The target is a MaoC-like domain-containing protein from Chloroflexota; the chain shown may be one domain of it.

Target sequence: MRGSGLKEVEQLRGKYFEEMTVGDIAESPGRTITESDILSFADFTGDHNPVHTNAEYAKTTIYGEQVAHGLLGLSIAGGLAWGTGLLEGTAEALIGVDWKFRNPIYIGDTIKFRAEVRRKKEMPRMNGGFVTFDATLLNQRDETVQKGTWTLLIRSRPEEGEKSTRLHQP

Starting binder sequence: NDDDDENKFLPEGSNIDLSPKMLILFILDTFEEIAKERGITEGLEKQLKELEKIANKMSKEELKKVARILDKIANQ

A model of the two together, with the target as the first chain:
């Protein structure tokens, strides 16, 4: 079982556009955030702000201890969304993200991703459609740490003989 | 604003910025949706080809305006 909502024992791919229904909910497993995650993200991105990387420095900040980068949270939300199984092989493009940072993520926190299908628009010339999800990143106390909306291009079920068209985001 | 405008697909006040190519496809798909919902199919293919030619010559800002107009009509 990969989570809740759209799960079935036989799910071997994500959902096609036609298989998603407004109000559907998907939830990921939890992931515990480590200092190694933060340091790796700092090295990868170049964001070495000591509020993230230095425990002594972080004590002097409004957070009082090291916190994950806000963008690390969003990046991990992407991986957690993949881990729901909802998007495997069917998510063509991330069209846009509107995102809010509500509470810090501390070392040792366990976060999980929850998404609800908010609305859909079929886009036949794109061989799929736009799906907007209400997305929430929750900690182990069910507090919202980050939230917003994600709009993805989700492919439609292929028809025999139909050529697939891939759209690029600028 | 998380609690407004649940019927619109081109978000107003949002930072989502479709490419010109995607705006053209959005315009064509939305125009065809409107036409078919209103029972207009005769000559539609020709009209869509002409619309595509015009849209390919438009600026991104003009495409955004047309897309928003069509989106609004489609959601009435």

Every structure and every binding outcome described here was computed, not measured.

**Step 1: L18→F / L25→N / E32→T / E33→M**

The effect of L18→F/L25→N/E32→T/E33→M on target engagement was a predicted reduction relative to the running best, which at this point was the starting design. In that design, the binder's loop residue L18 lay against the target's I95. On helix 2, L25 covered the target's R125 and M126, while E32 and E33 formed salt bridges with its R125 and K121. The variant's placement was too uncertain to show what replaced these contacts. Losing two negative charges opposite basic residues is a plausible cause, but the four replacements cannot be separated. The starting design was kept.

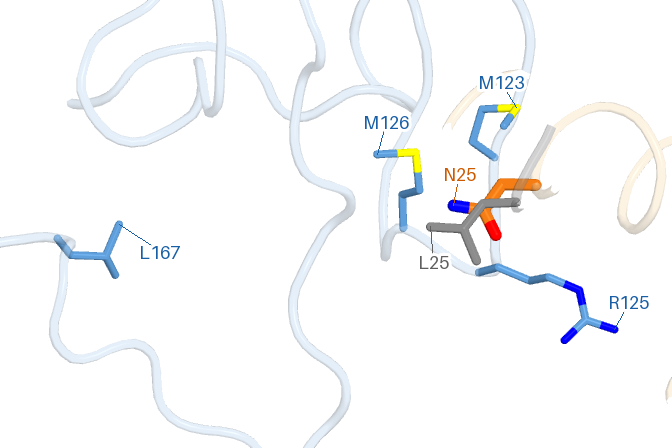
Close-up of L25→N beside the target's M123, R125 and M126, with the old side chain in gray, the new one in orange and the target in blue. Here and below, any dashes link polar atoms that lie close in one sampled model; the text counts only contacts that most of the models share.

**Step 2: E6→K / L25→F / E33→I**

All told, the E6→K/L25→F/E33→I variant was predicted to bind the target more weakly than the running best. The binder's E6, on helix 1, had only grazed the target's R118 and R119. L25 had rested on R125 and M126, and E33 had paired with K121. No reliable placement emerged for the new side chains. Isoleucine has no charge with which to keep the salt bridge to K121, which may have contributed, though the other two replacements could also be responsible. The starting design remained the running best.

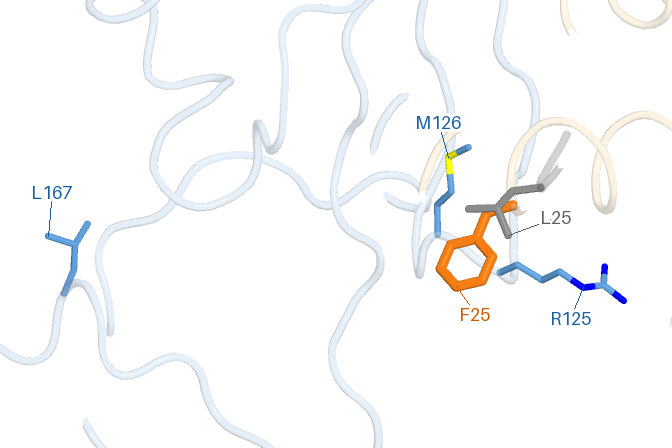
Close-up of L25→F on the binder, with the target's R125, M126 and L167.

**Step 3: D29→S**

With D29→S, the predicted affinity of the binder for the target fell sharply. In the running best, D29 on helix 2 contacted the target's M123, P124 and R125. Its side chain also hydrogen-bonded to the backbone of R125 and formed a salt bridge with that residue. The new complex could not be placed with confidence, so the fate of each contact is unknown. Serine is uncharged, however, and cannot form the salt bridge, which probably explains much of the loss. The variant was set aside.

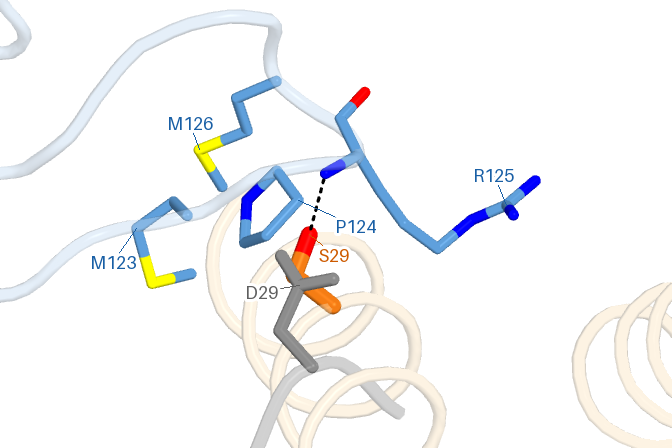
Close-up of D29→S on the binder, with the target's M123, P124, R125 and M126.

**Step 4: E6→R / L18→R / D29→E / T30→I**

With E6→R/L18→R/D29→E/T30→I in place, predicted binding to the target was much weaker than for the running best. Before the change, E6 skimmed the target's R118 and R119, L18 lay on I95, D29 engaged R125 as described above, and T30 hydrogen-bonded to K121. The variant's pose was not dependable. Two of the replacements added positive charge to a binder facing a basic surface, which may have hurt. Whether glutamate alone could stand in for D29 remains open. The starting design stayed in place.

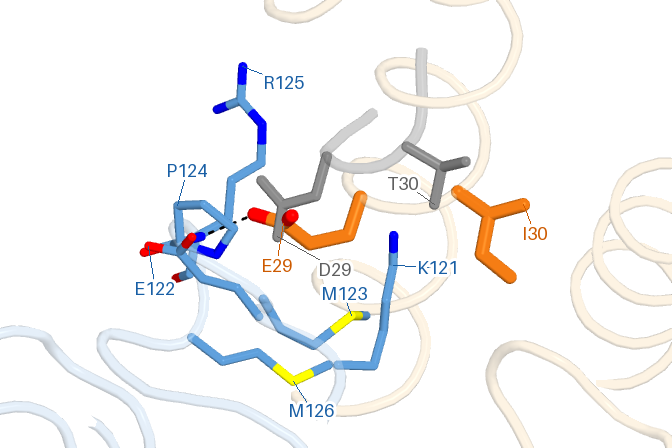
Close-up of D29→E and T30→I on the binder, with the target's K121, M123, P124 and R125.

**Step 5: M22→Y**

Computationally, the binder carrying M22→Y bound favorably compared with the running best. Residue 22, on helix 2, touched the target's I95, M126 and F130 both before and after. The binder as a whole shifted, however. Its P11 came to rest on R119, and its N15 contacted D98 and hydrogen-bonded to it, while I16 left I95. The new polar contact with D98 may have helped, since the contacts of residue 22 itself do not account for the gain. This variant became the running best.

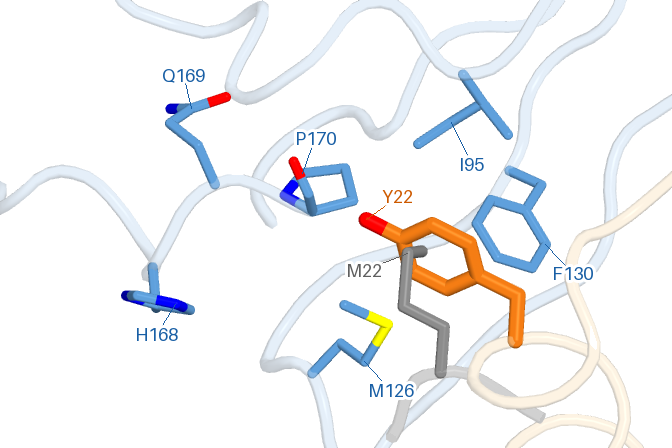
Close-up of M22→Y on the binder, with the target's I95, M126 and F130.

**Step 6: L18→V / F26→H / L48→Y**

L18→V/F26→H/L48→Y yielded a binder that, compared to the running best, was predicted to grip the target far less firmly. In the shifted pose, the binder's L18 lay on the target's F130, F26 on helix 2 covered K121 and M123, and L48 on helix 3 made slight contact with R125. The variant had no trustworthy placement. Histidine is smaller and more polar than phenylalanine, so it may have covered M123 poorly, but the three replacements were not tested apart. The M22→Y design was retained.

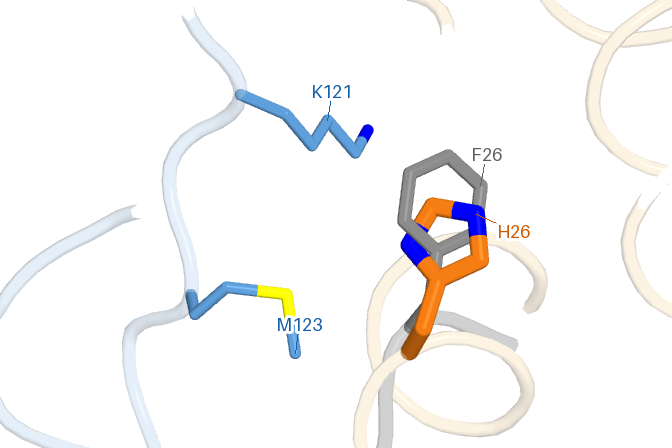
Close-up of F26→H on the binder, with the target's K121 and M123.

**Step 7: L48→R**

The effect of L48→R on target engagement was a large predicted reduction relative to the running best. The binder's leucine had made only slight contact with the target's R125; the new arginine lay against it, placing like charges close together. The binder's E45 gained a salt bridge with R125, but L25 and L28 lost their packing there, and L28 also lost its backbone hydrogen bond to that residue. Repulsion between the two arginines is a likely reason. The replacement was not carried forward.

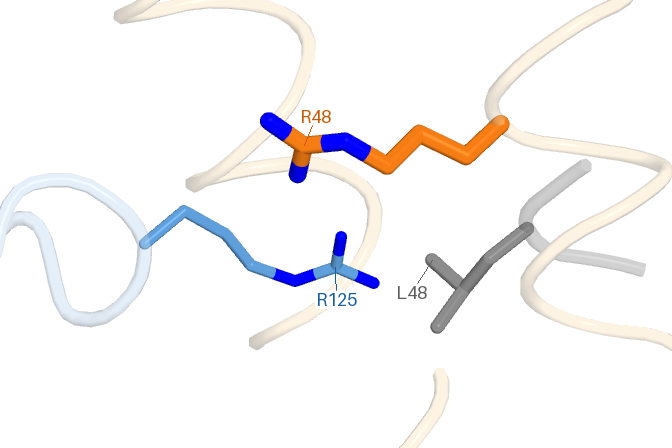
Close-up of L48→R on the binder, with the target's R125.

**Step 8: F26→L**

All told, the F26→L variant was predicted to bind the target more weakly than the running best. The leucine still touched the target's K121 and M123, as the phenylalanine had. Elsewhere, the binder's loop residue F9 lost its contacts with R119 and K120. Leucine is smaller and lacks the aromatic ring, so it may have filled the space less well. The running best was unchanged.

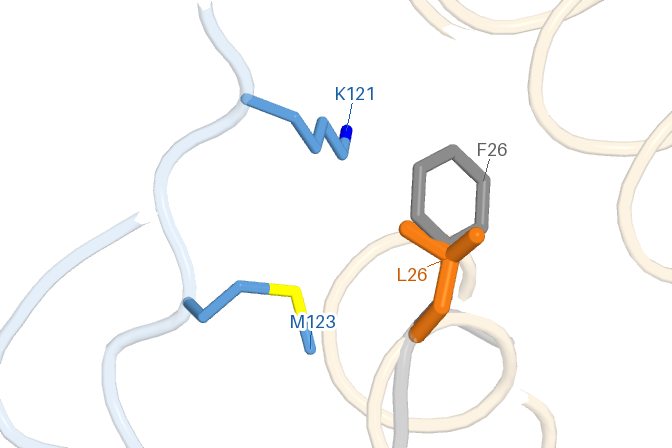
Close-up of F26→L on the binder, with the target's K121 and M123.

**Step 9: K8→R**

With K8→R, the predicted affinity of the binder for the target stayed about where it was. K8 sits in a binder loop, where its backbone hydrogen-bonded to the target's R119, and the arginine kept that bond. Because the backbone makes the contact, exchanging one positively charged side chain for another probably mattered little. The variant did not displace the running best.

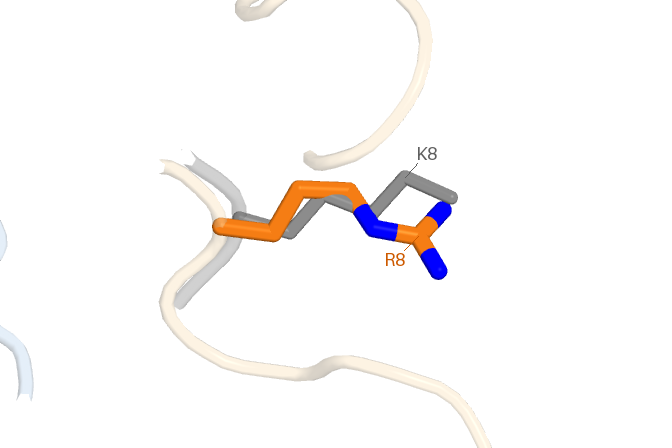
Close-up of K8→R on the binder, with no target residue near enough to be drawn.

**Step 10: K8→A / Y22→M / A35→S / E37→K**

With K8→A/Y22→M/A35→S/E37→K in place, predicted binding to the target was about the same as for the running best. Alanine at position 8 kept the backbone hydrogen bond to the target's R119, and methionine at 22 still touched I95, M126 and F130. Binder residues 35 and 37 had no steady target contact before or after. The preserved contacts fit the result. They also leave the advantage of tyrosine over methionine at position 22 less certain than step 5 suggested. The running best still carried Y22.

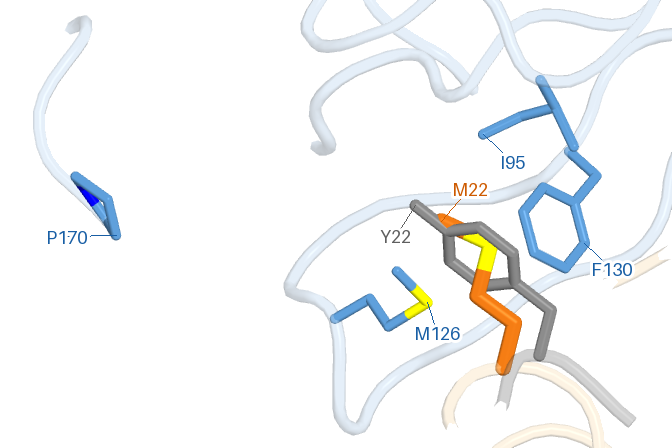
Close-up of Y22→M on the binder, with the target's I95, M126 and F130.

**Step 11: L28→Y**

Computationally, the binder carrying L28→Y bound very unfavorably compared with the running best. L28, on helix 2, had packed against the target's R125 and hydrogen-bonded to it through its backbone. The variant's pose was too uncertain to say what the tyrosine did. Its greater bulk may not have suited a position so close to R125. Leucine was kept.

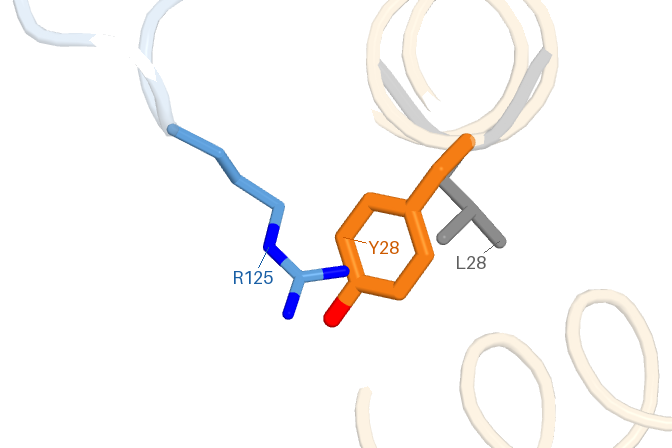
Close-up of L28→Y on the binder, with the target's R125.

**Step 12: Y22→V**

Y22→V yielded a binder that, compared to the running best, was predicted to grip the target about as firmly. The smaller valine kept contact with the target's M126 but not with I95 or F130. The binder's F9 and I16 moved onto T151, while F9 left R119 and K120 and P11 left R119. These gains and losses may have offset one another. The running best stayed as it was.

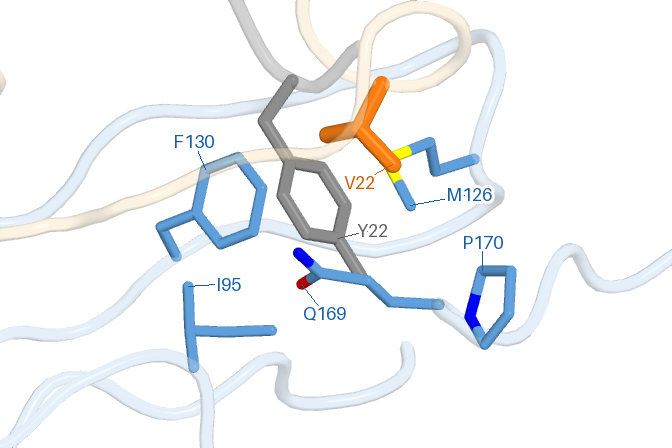
Close-up of Y22→V on the binder, with the target's I95, M126 and F130.

**Step 13: L25→I / E45→D / I54→E**

The effect of L25→I/E45→D/I54→E on target engagement was a predicted improvement relative to the running best. On helix 2, the binder's L25 had covered the target's R125 and M126; the isoleucine covered M123 and M126. Residues 45 and 54, both on helix 3, had no steady target contact in either design. Isoleucine kept a greasy surface against the methionines, which may have helped, but the three replacements were never separated. Together they became the running best.

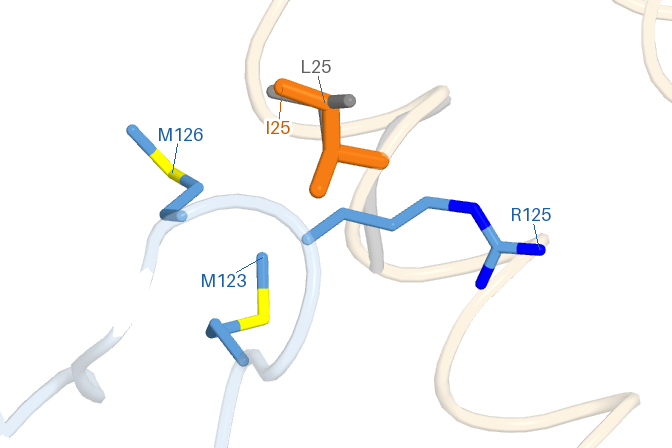
Close-up of L25→I on the binder, with the target's M123, R125 and M126.

**Step 14: L18→I / K21→R / F26→Y**

All told, the L18→I/K21→R/F26→Y variant was predicted to bind the target much more weakly than the running best. Residue 18 moved from the target's F130 to I95, and tyrosine at 26 still touched K121 and M123. Residue 21 made no steady contact before or after. The binder's F9 lost K120, and N15 lost both its packing and its hydrogen bond with D98. Losing that polar contact may have contributed, but no single replacement can be blamed. The previous design was kept.

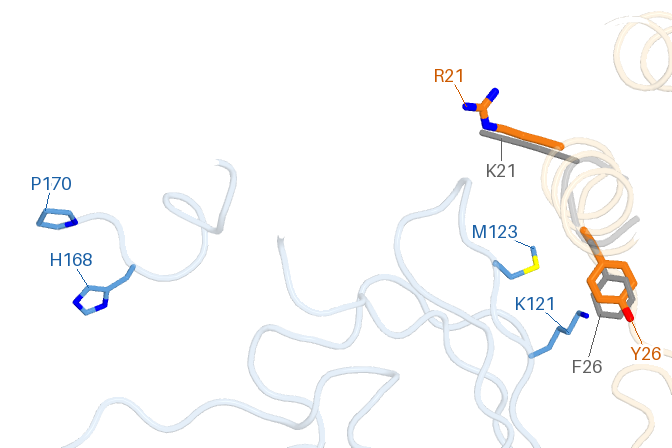
Close-up of F26→Y and K21→R on the binder, with the target's K121 and M123.

**Step 15: L28→Y**

With L28→Y, now tried on the newer running best, the predicted affinity of the binder for the target fell sharply. This time the pose was clear: the tyrosine packed against the target's R125, as the leucine had. The binder's D29 and E32, however, both lost their salt bridges with R125. The bulkier side chain probably disturbed those neighbors. L28 remained in the running best.

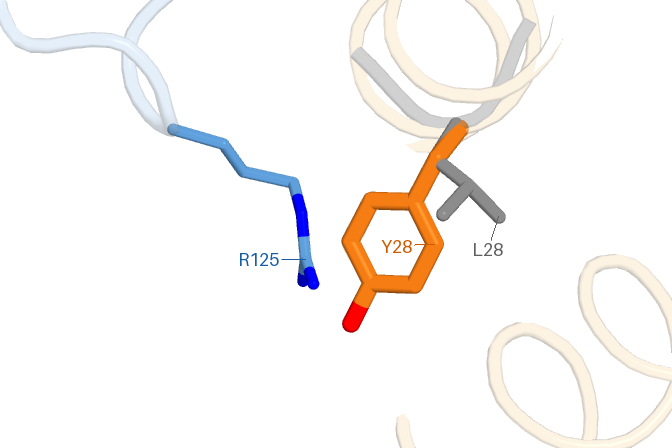
Close-up of L28→Y on the binder, with the target's R125.

**Step 16: E37→K**

With E37→K in place, predicted binding to the target was about the same as for the running best. Residue 37, on helix 2, had no steady target contact with either side chain, which probably explains why reversing its charge made little difference. The binder's I25 gained contact with the target's R125, without a clear predicted benefit. Glutamate stayed at position 37.

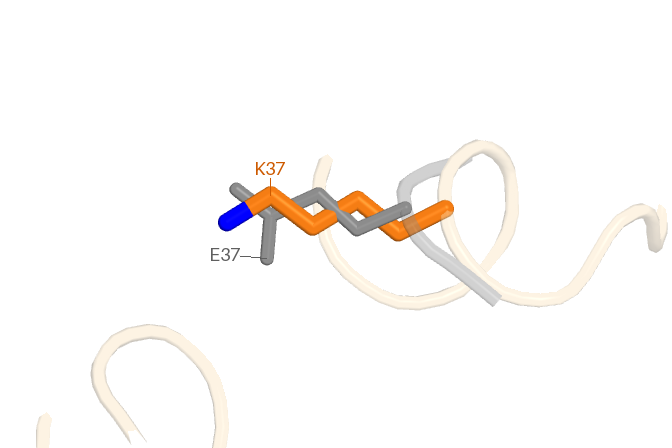
Close-up of E37→K on the binder, with no target residue near enough to be drawn.

**Step 17: N7→K / K8→A / P11→G / I16→V**

Computationally, the binder carrying N7→K/K8→A/P11→G/I16→V bound favorably compared with the running best. Residue 7, on helix 1, made no steady target contact before or after. In the loop, residue 8 went from grazing the target's R119 to a backbone hydrogen bond with it, and E12 gained one too. Glycine at 11 and valine at 16 made slighter contacts than the proline on R119 and the isoleucine on T132. I25 also gained contact with R125. The added backbone hydrogen bonds may have outweighed the lost packing, though the replacements were not separated. This variant became the running best.

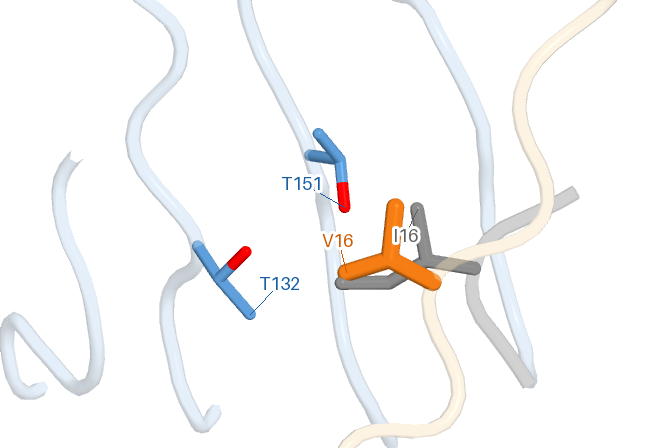
Close-up of I16→V on the binder, with the target's T132 and T151.

**The final design and what this target wants**

The last variant was the overall best, and its predicted binding was far stronger than that of the starting design.

Final binder sequence: NDDDDEKAFLGEGSNVDLSPKYLIIFILDTFEEIAKERGITEGLDKQLKELEKEANKMSKEELKKVARILDKIANQ

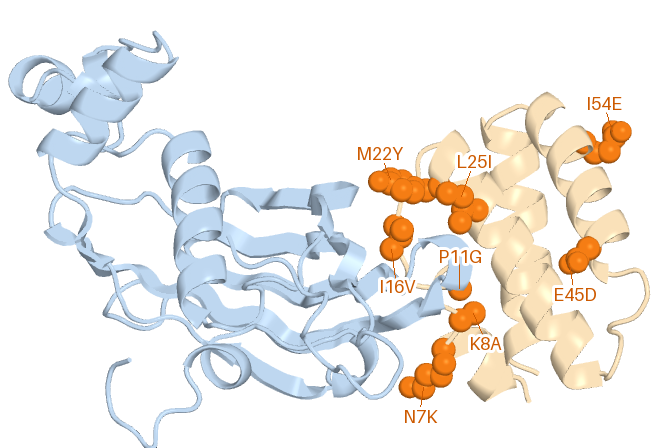
The whole final complex, with the target in pale blue, the binder in pale orange and the side chains that differ from the start as orange spheres.

The predictions favor a binder whose helix 2 sets acidic side chains against the target's basic residues and greasy ones against I95, M123, M126 and F130. D29 is the clearest requirement: serine alone was very costly, and glutamate did not rescue a combined variant. E32 and E33 pair with R125 and K121, and the variants that neutralized them fared worse, though always alongside other replacements. T30 hydrogen-bonds to K121, but its own importance was not isolated.

Position 28 calls for leucine over tyrosine, which failed in two backgrounds. Position 26 favors phenylalanine: leucine alone was worse, while histidine and tyrosine appeared only in losing combinations. Position 25 seems to suit a branched, greasy side chain such as leucine or isoleucine, although the benefit of isoleucine was never isolated. Position 22 is more forgiving, since tyrosine, methionine and valine gave similar predictions in the later background. L18 is best left alone for now, because every variant that changed it lost, always in company.

In the loop, residue 8 works through its backbone, so its side chain can vary. F9 and N15 reach R119, K120, K121, F130 and D98, but neither was ever replaced, so their needs are inferred from contacts alone.

The main thing to avoid is new positive charge near R118, R119 or R125. Arginine at 48 shows this most directly; lysine or arginine at 6 points the same way with less certainty. Away from the contact surface, as at position 37, a change of charge appears to matter little.